Researcher: The surface our nanobody covers is a patch of helices and loops on an anti-sigma factor antagonist from unclassified Acidobacteriota, possibly a single domain of that protein.

The target sequence is MIFLIWYNLNRTKGSSQSIVLLMKEKAMINLEKKENPEKKGVIISVDGKIDTNGTEALREKIRESLDDVDLRFVIIDLAKCDFITSVGLGMLVGAHKKANAIGKKLAFVNLHKNIESIFRITNLYTFFNVSSKAGQVWGE

The starting nanobody is EVQLQASGGGLVQAGGSLRLSCAASRSLSSYIQVGWYRQAPGKQRELVASILGEYILPYPDSVKGRFAISRDNAENTVYLQMNSLKPEDTAVYYCNTLDADFRAFWGQGTQVTVSS

Modelled complex:
Amino acid sequence: MIFLIWYNLNRTKGSSQSIVLLMKEKAMINLEKKENPEKKGVIISVDGKIDTNGTEALREKIRESLDDVDLRFVIIDLAKCDFITSVGLGMLVGAHKKANAIGKKLAFVNLHKNIESIFRITNLYTFFNVSSKAGQVWGE
Amino acid sequence: EVQLQASGGGLVQAGGSLRLSCAASRSLSSYIQVGWYRQAPGKQRELVASILGEYILPYPDSVKGRFAISRDNAENTVYLQMNSLKPEDTAVYYCNTLDADFRAFWGQGTQVTVSS
């Protein structure tokens, strides 16, 4: 999950397919899922940055949750996330539209001030489902 | 830095149509969002329409069904088609872009006046 990536040439596959480890800083994202089966909900807590690697990690967690027939509410907790790239933002727009199309609710809670500012300047704050807490999303 | 030139405003009777254009001095493909805003006298500037990446974002209820944003990447131009105009659409209309760092670049406005 956190690792230094360099591209390596990989000669073992009989092709020029090369595993080159990119020299990267540690992955700056930790994702934790906590399910609430009674509410048919899951909270994905984001600790770190929604940068290039963080976007792909978060995309997969959201996809898994939206594909889960037992879940209706997918909640992204951004309390420990203060950074998002434009690519990450585009991914969230796509996930929001998919959730709506399949009758599920993707919501965002605990927005850091930096993330809230980005949602507001891009006009996504009213487009997304933003709440103070997860309980407000699923009706506690 | 991109320079934006909005045009196409003018005086139109209620029920009429106008098409605004916003020409960019550079390719718009490197900008993450393009949008149209308006500011009526004594009011705050408000969003009218925007495109984020490939997504046209929902329009405000005040213009939904009457206005349509589009862009032509080959001409580096963003358009706002305005139909069924009402006196309350009277405002200065501005176009903008956001870059990948969420920095905004604004064009000069074009006046739209809808007479009853």
């Amino acid at each position: 999950m956190i690792f230094l990536i360099w591209y390596n040439l990989n000669r073992t596959k009989g092709s020029s397919q090369s595993i080159v480890l990119l020299m990267k800083e540690k992955a700056m994202i930790n994702l934790e899922k906590k399910e609430n089966p009674e509410k048919k909900g899951v909270i994905i807590s984001v600790d770190g940055k929604i940068d290039t690697n963080g976007t792909e990690a978060l995309r997969e967690k959201i996809r898994e949750s939206l594909d889960d027939v037992d879940l209706r509410f997918v909640i992204i907790d951004l309390a420990k996330c203060d950074f998002i790239t434009s690519v990450g933002l585009g991914m969230l727009v796509g996930a929001h539209k998919k959730a709506n199309a399949i009758g599920k609710k993707l919501a965002f809670v605990n927005l850091h001030k930096n993330i809230e500012s980005i949602f507001r300047i891009t006009n996504l704050y009213t487009f997304f489902n933003v709440s103070s807490k997860a309980g407000q999303v699923w009706g506690e | 830095e991109v320079q934006l030139q909005a045009s196409g405003g003018g005086l139109v009777q209620a029920g009429g149509s106008l098409r605004l254009s916003c020409a960019a001095s550079r390719s718009l493909s490197s900008y993450i969002q393009v949008g149209w805003y308006r500011q009526a006298p004594g009011k705050q500037r408000e969003l009218v329409a925007s495109i984020l990446g490939e997504y046209i974002l929902p329009y405000p209820d005040s213009v939904k069904g009457r206005f349509a944003i589009s862009r032509d990447n080959a001409e580096n131009t963003v358009y706002l088609q305005m139909n069924s105009l009402k006196p309350e659409d009277t405002a200065v209309y501005y176009c903008n872009t956001l870059d990948a760092d969420f920095r905004a670049f604004w064009g000069q406005g074009t006046q739209v006046t809808v007479s009853s």

Modeller: The structures are computed, so every effect on binding is a prediction, not a measurement. Numbering runs sequentially along each chain rather than by an antibody scheme. Each design makes one replacement in the current lead, initially the starting nanobody.

Researcher: Is F102H likely to make the binder stickier toward the target?

Modeller: No, likely far less sticky. Phe102, in the binder's CDR3, lies against the target's Ser86, Leu89, Ile118 and Thr122. With histidine, no reliable bound arrangement emerges. Its smaller, more polar ring probably suits this largely greasy spot poorly.

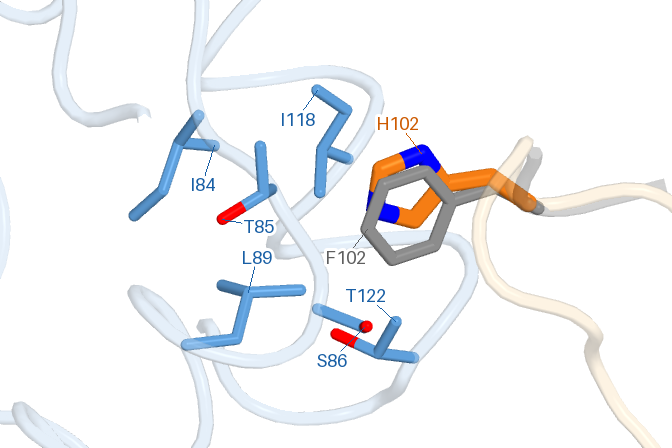
F102H near the target's Ile84, Thr85, Ser86, Leu89, Ile118 and Thr122, with the old side chain gray, the new one orange and target residues blue. The close-ups each come from a single predicted structure, whose polar contacts are dashed; a bond that most other predictions lack is treated as absent in the text.

Researcher: Does I32L weaken or strengthen binding?

Modeller: Neither; predicted binding is steady. Both isomers rest against the target's Ser86 from CDR1, so the branching seems to matter little here. Ile32 stays.

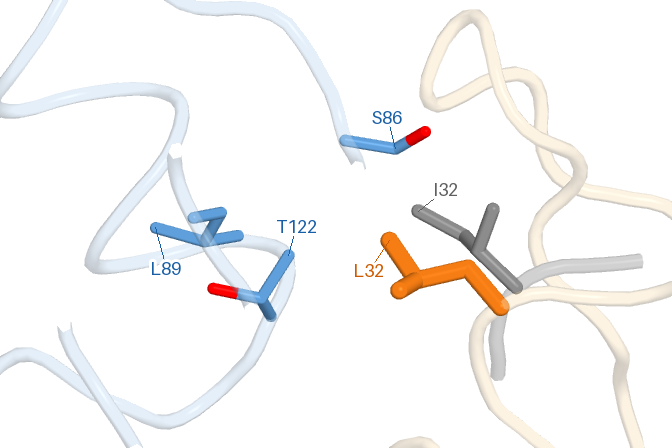
I32L beside the target's Ser86, Leu89 and Thr122.

Researcher: I'm thinking about Y55D. Is it worth it?

Modeller: Probably, yes. A gain in binding is predicted. The CDR2 tyrosine lies along the target's Val93, Gly94 and Lys97, whereas aspartate forms a salt bridge with Lys97. Pairing opposite charges apparently outweighs the lost ring contacts. This design becomes the current lead.

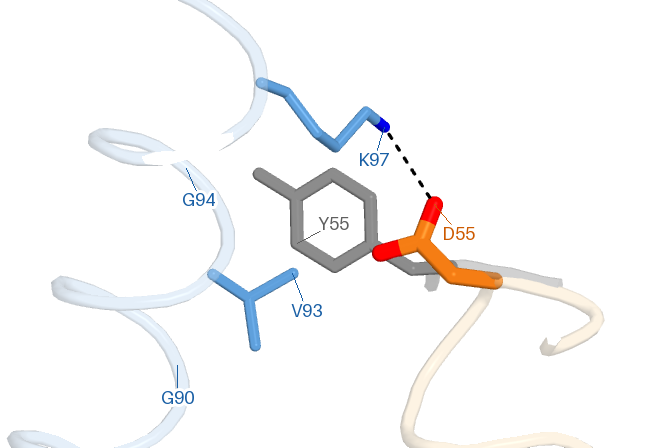
Y55D with the target's Gly90, Val93, Gly94 and Lys97.

Researcher: How would binding shift if the binder took on S50E?

Modeller: It would likely weaken sharply. Ser50, in CDR2, only grazes the target's Asn123, and with glutamate the placement of the binder becomes uncertain. A longer, charged side chain may be hard to accommodate there.

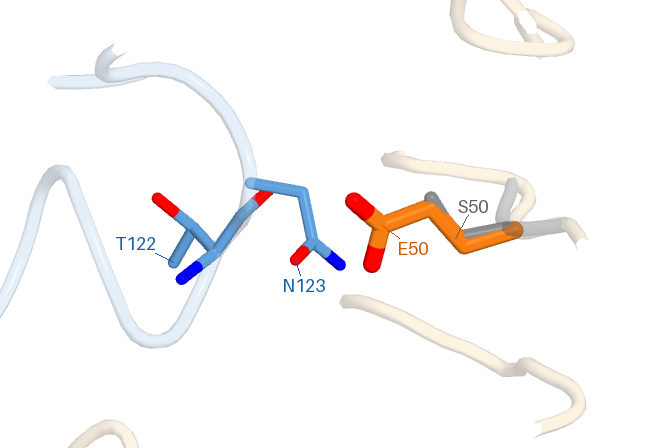
S50E laid onto the earlier design's pose, near the target's Thr122 and Asn123.

Researcher: Suppose the current lead acquires F102L. Which direction does binding move?

Modeller: Far downward, most likely. Phenylalanine's contacts with the target's Ser86, Leu89, Ile118 and Thr122 give way to no dependable docking at all. Leucine is hydrophobic too, so greasiness alone seems insufficient without the broad ring.

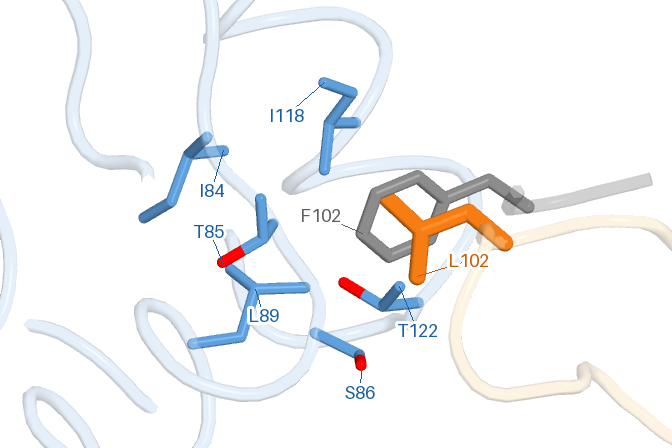
F102L among the target's Ile84, Thr85, Ser86, Leu89, Ile118 and Thr122.

Researcher: Is A100V likely to hurt the interaction?

Modeller: No, it probably stays the same. Alanine and valine at this CDR3 position both just brush the target's Ser86, so the added carbons seem to find little to grip. Ala100 remains.

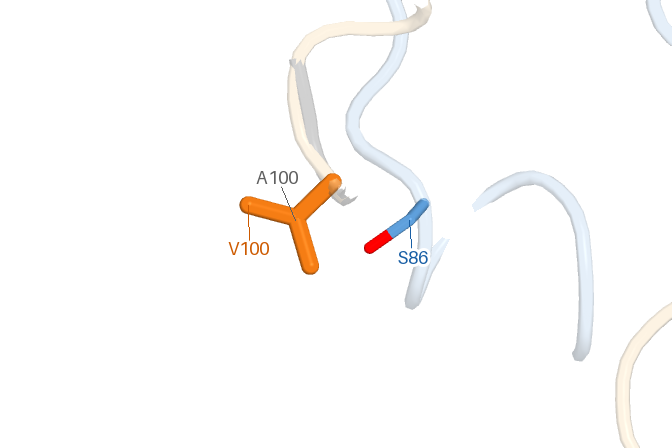
A100V next to the target's Ser86.

Researcher: Would L52I make the binder stickier?

Modeller: No, likely less sticky. Either CDR2 side chain touches the target's Leu124. Elsewhere, the binder's Leu57 gains contact with the target's Phe127, while its Leu98 loses the target's Ile121. Branching closer to the backbone may shift the fit unfavorably, though the contacts don't settle the cause.

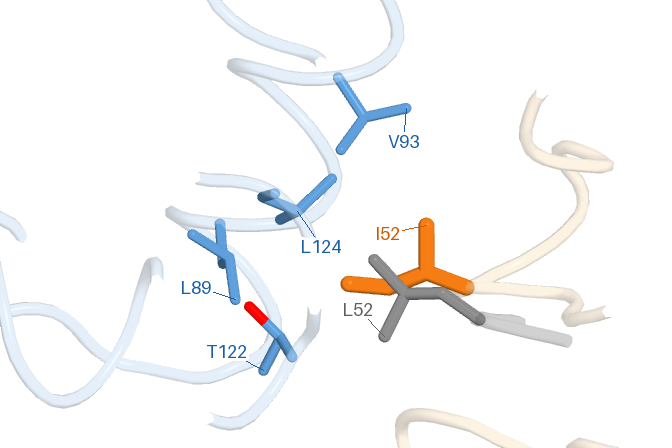
L52I with the target's Leu89, Val93, Thr122 and Leu124.

Researcher: Does D55G strengthen binding or weaken it?

Modeller: It weakens it greatly, by the prediction. The salt bridge to the target's Lys97 disappears, and glycine makes no lasting contact in its place. It offers neither aspartate's charge nor tyrosine's surface, and may also loosen the loop.

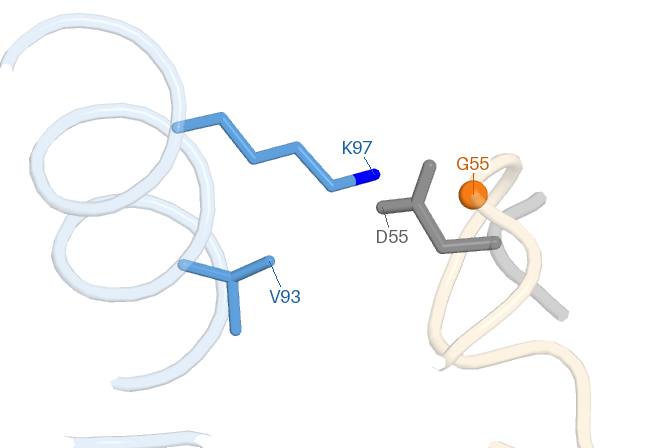
D55G near the target's Val93 and Lys97.

Researcher: Is F102I worth making?

Modeller: Probably not; binding is predicted to fall steeply. Of phenylalanine's partners on the target, isoleucine keeps only Ile118. The binder's Ala100 gains a hydrogen bond from its backbone to the target's Ser86, but that apparently cannot replace the ring's coverage.

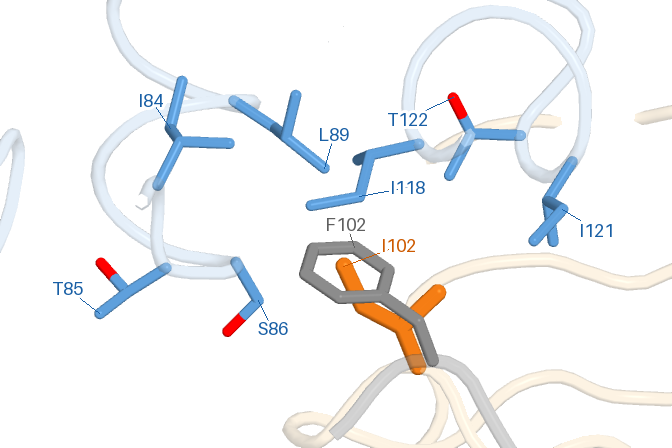
F102I amid the target's Ile84, Thr85, Ser86, Leu89, Ile118, Ile121 and Thr122.

Researcher: How would binding respond to L57D?

Modeller: It would likely become much weaker. Leu57, in CDR2, leans on the target's Asn123 and Leu124, and the aspartate design has no trustworthy bound position. A carboxylate here would plausibly shed water with no positive partner to compensate.

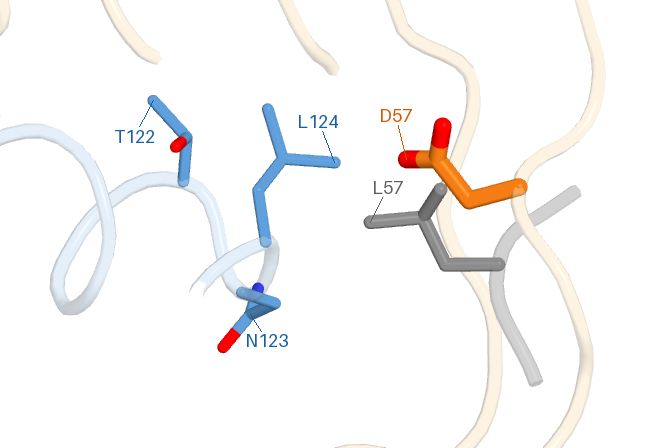
L57D beside the target's Thr122, Asn123 and Leu124.

Researcher: If the current lead acquires S50K, which way does binding go?

Modeller: Downward, most likely. Where serine hardly reaches the target's Asn123, lysine lies against it and hydrogen-bonds both to it and to the backbone of the target's Ile121. Extra bonds need not mean a net gain: as with glutamate, fitting a long, charged side chain here may cost more than it returns.

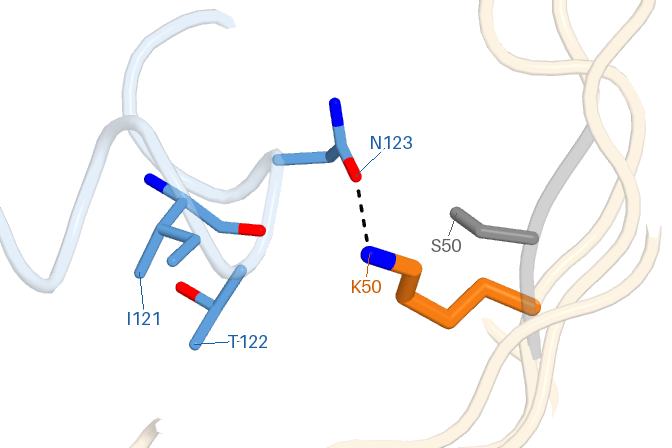
S50K with the target's Ile121, Thr122 and Asn123.

Researcher: Could you tell me whether L98E is likely to hurt the interaction?

Modeller: Yes, it likely hurts badly. Leu98, in CDR3, nestles against the target's Ile121 and Thr122, while glutamate leaves the binding arrangement unresolved. A charge is presumably a poor substitute for that nonpolar contact.

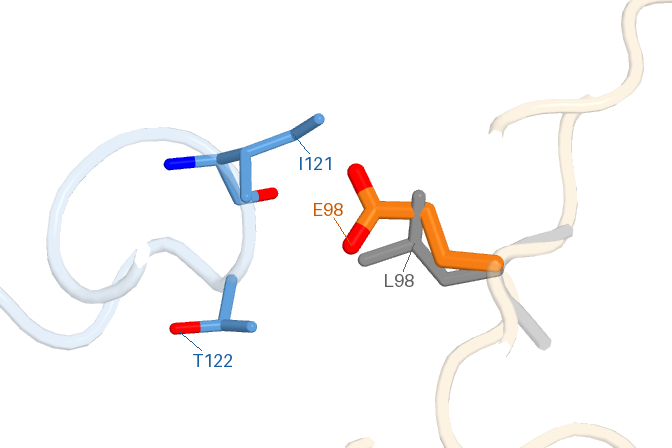
L98E overlaid on the earlier design's pose, by the target's Ile121 and Thr122.

Researcher: Is L98G likely to make the binder stickier?

Modeller: No, likely much less sticky. Again no convincing complex emerges. Glycine adds no charge but removes the side chain that meets the target's Ile121 and Thr122, suggesting that the leucine contact itself matters.

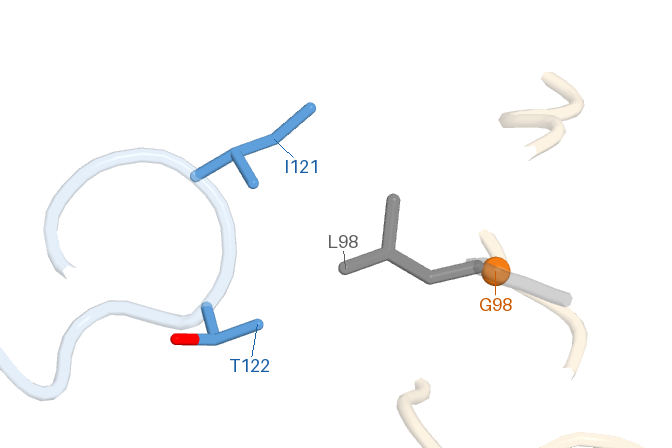
L98G superimposed on the earlier design's pose, near the target's Ile121 and Thr122.

Researcher: Does P58I weaken or strengthen binding?

Modeller: It strengthens predicted binding. The CDR2 proline touches the target's Phe127; isoleucine meets the target's Asn123 instead, and the binder's Ile56 now reaches the target's Val93 and Phe127. The binder's Gln33 switches its hydrogen bond from the target's backbone at Thr122 to that at Ile121, and the binder's Leu57 loses the target's Leu124. Removing proline's constraint may let the loop settle better. This design is now the current lead.

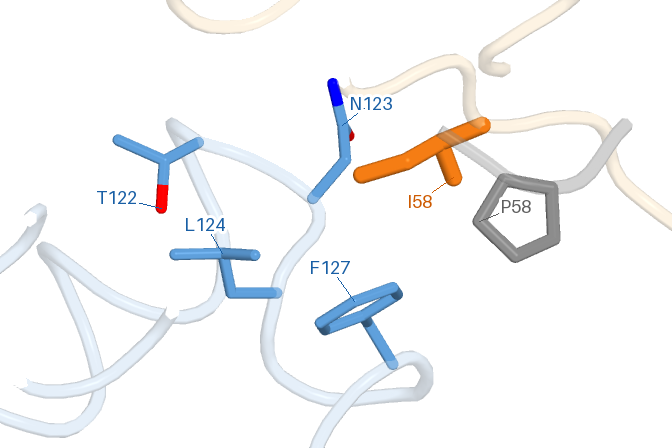
P58I with the target's Thr122, Asn123, Leu124 and Phe127.

Researcher: What about F102I on this new lead? Is it worth it?

Modeller: Probably not; a large fall in binding is predicted. Phenylalanine here covers the target's Thr85, Ser86, Leu89, Ile118 and Thr122, while isoleucine only skims Leu89, Ile121 and Thr122. The binder's Gln33 also loses its bond to the target's Ile121 backbone. The ring seems just as necessary after the CDR2 change.

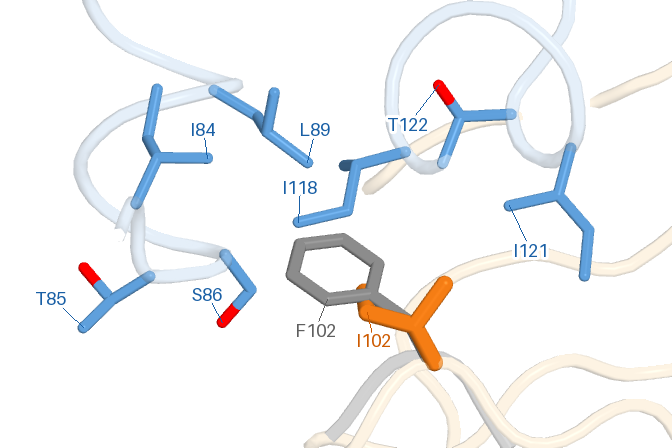
F102I near the target's Ile84, Thr85, Ser86, Leu89, Ile118, Ile121 and Thr122.

Researcher: How would binding shift with L52F?

Modeller: It would probably strengthen. Leucine contacts only the target's Leu124, and phenylalanine keeps that while adding Leu89, Val93 and Thr122. The larger ring appears to span a mostly hydrophobic surface that neither leucine nor isoleucine covers. This design takes over as the current lead.

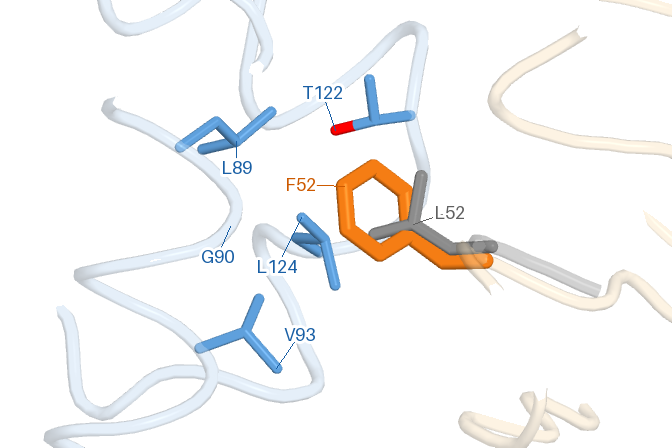
L52F among the target's Leu89, Gly90, Val93, Thr122 and Leu124.

Researcher: Suppose it then acquires L98F. Where does binding move?

Modeller: Steeply downward, most likely. Phenylalanine keeps leucine's contact with the target's Ile121 but not with Thr122. The binder's Gln33 also loses Thr122, and its Ser50 loses a hydrogen bond to the target's Asn123. The ring may be too bulky and displace its neighbors. Together with glycine and glutamate, it points to a need for a medium-sized nonpolar side chain.

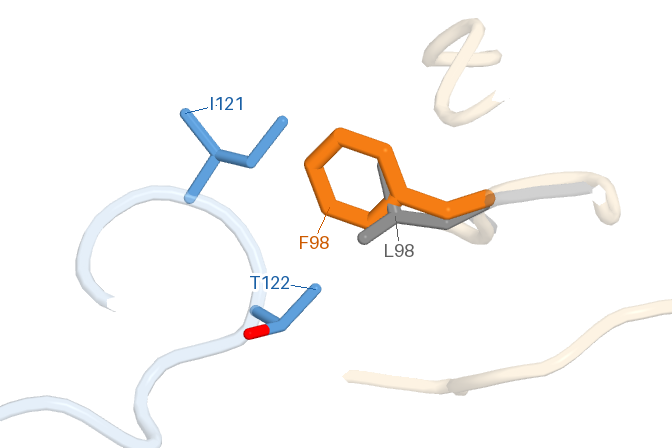
L98F beside the target's Ile121 and Thr122.

Researcher: Is A100R likely to hurt the interaction?

Modeller: No, it probably stays about the same. Alanine's glancing contact with the target's Ser86 becomes a hydrogen bond, but through the binder's backbone, which needs no arginine side chain. As with valine, the side chain seems to contribute little, and Ala100 stays.

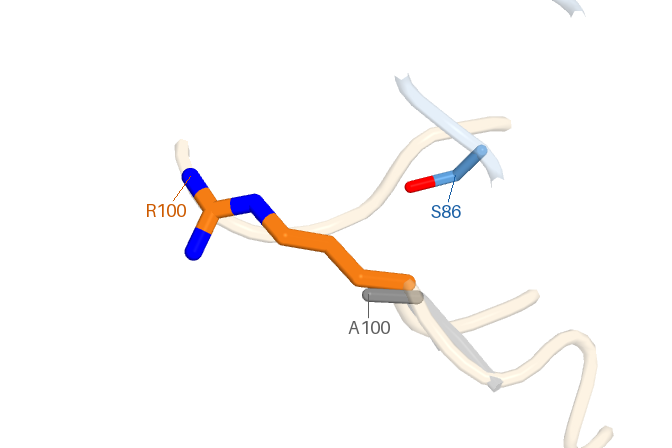
A100R close to the target's Ser86.

Researcher: Which design comes out best overall?

Modeller: The one carrying Y55D, P58I and L52F, all in CDR2. It is predicted to bind far better than the starting nanobody, with a confidently modelled interface.

Its sequence is EVQLQASGGGLVQAGGSLRLSCAASRSLSSYIQVGWYRQAPGKQRELVASIFGEDILIYPDSVKGRFAISRDNAENTVYLQMNSLKPEDTAVYYCNTLDADFRAFWGQGTQVTVSS

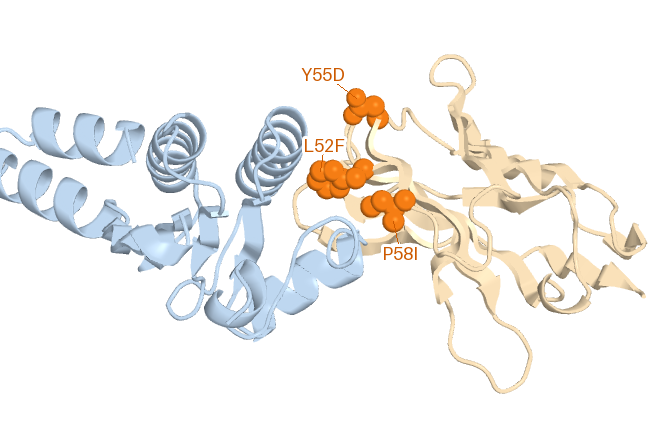
The whole final complex, with the target pale blue, the binder pale orange and the side chains that differ from the start as orange spheres.

Researcher: What does this target want from a binder?

Modeller: The predictions favor hydrophobic side chains of the right shape, supported by a few polar links. The binder's Phe102 covers the target's Thr85, Ser86, Leu89, Ile118 and Thr122, and its Phe52 spans Leu89, Val93, Thr122 and Leu124. Both positions favor a broad ring, whereas binder position 98 favors leucine against the target's Ile121 and Thr122.

Aspartate is preferred at binder position 55, opposite the target's Lys97. Isoleucine is preferred to proline at 58, where it meets the target's Asn123 and Leu124, with the binder's Ile56 against Val93, Lys97 and Phe127. The binder's small Ser50 and framework Tyr37 hydrogen-bond to the target's Asn123, though Tyr37 is never varied.

The predictions argue against smaller side chains at binder position 102, isoleucine at 52, glycine at 55 or 98, phenylalanine at 98, negative charge at 57 or 98, and long, charged side chains at 50. Positions 32 and 100 tolerate the replacements tried, with no expected gain.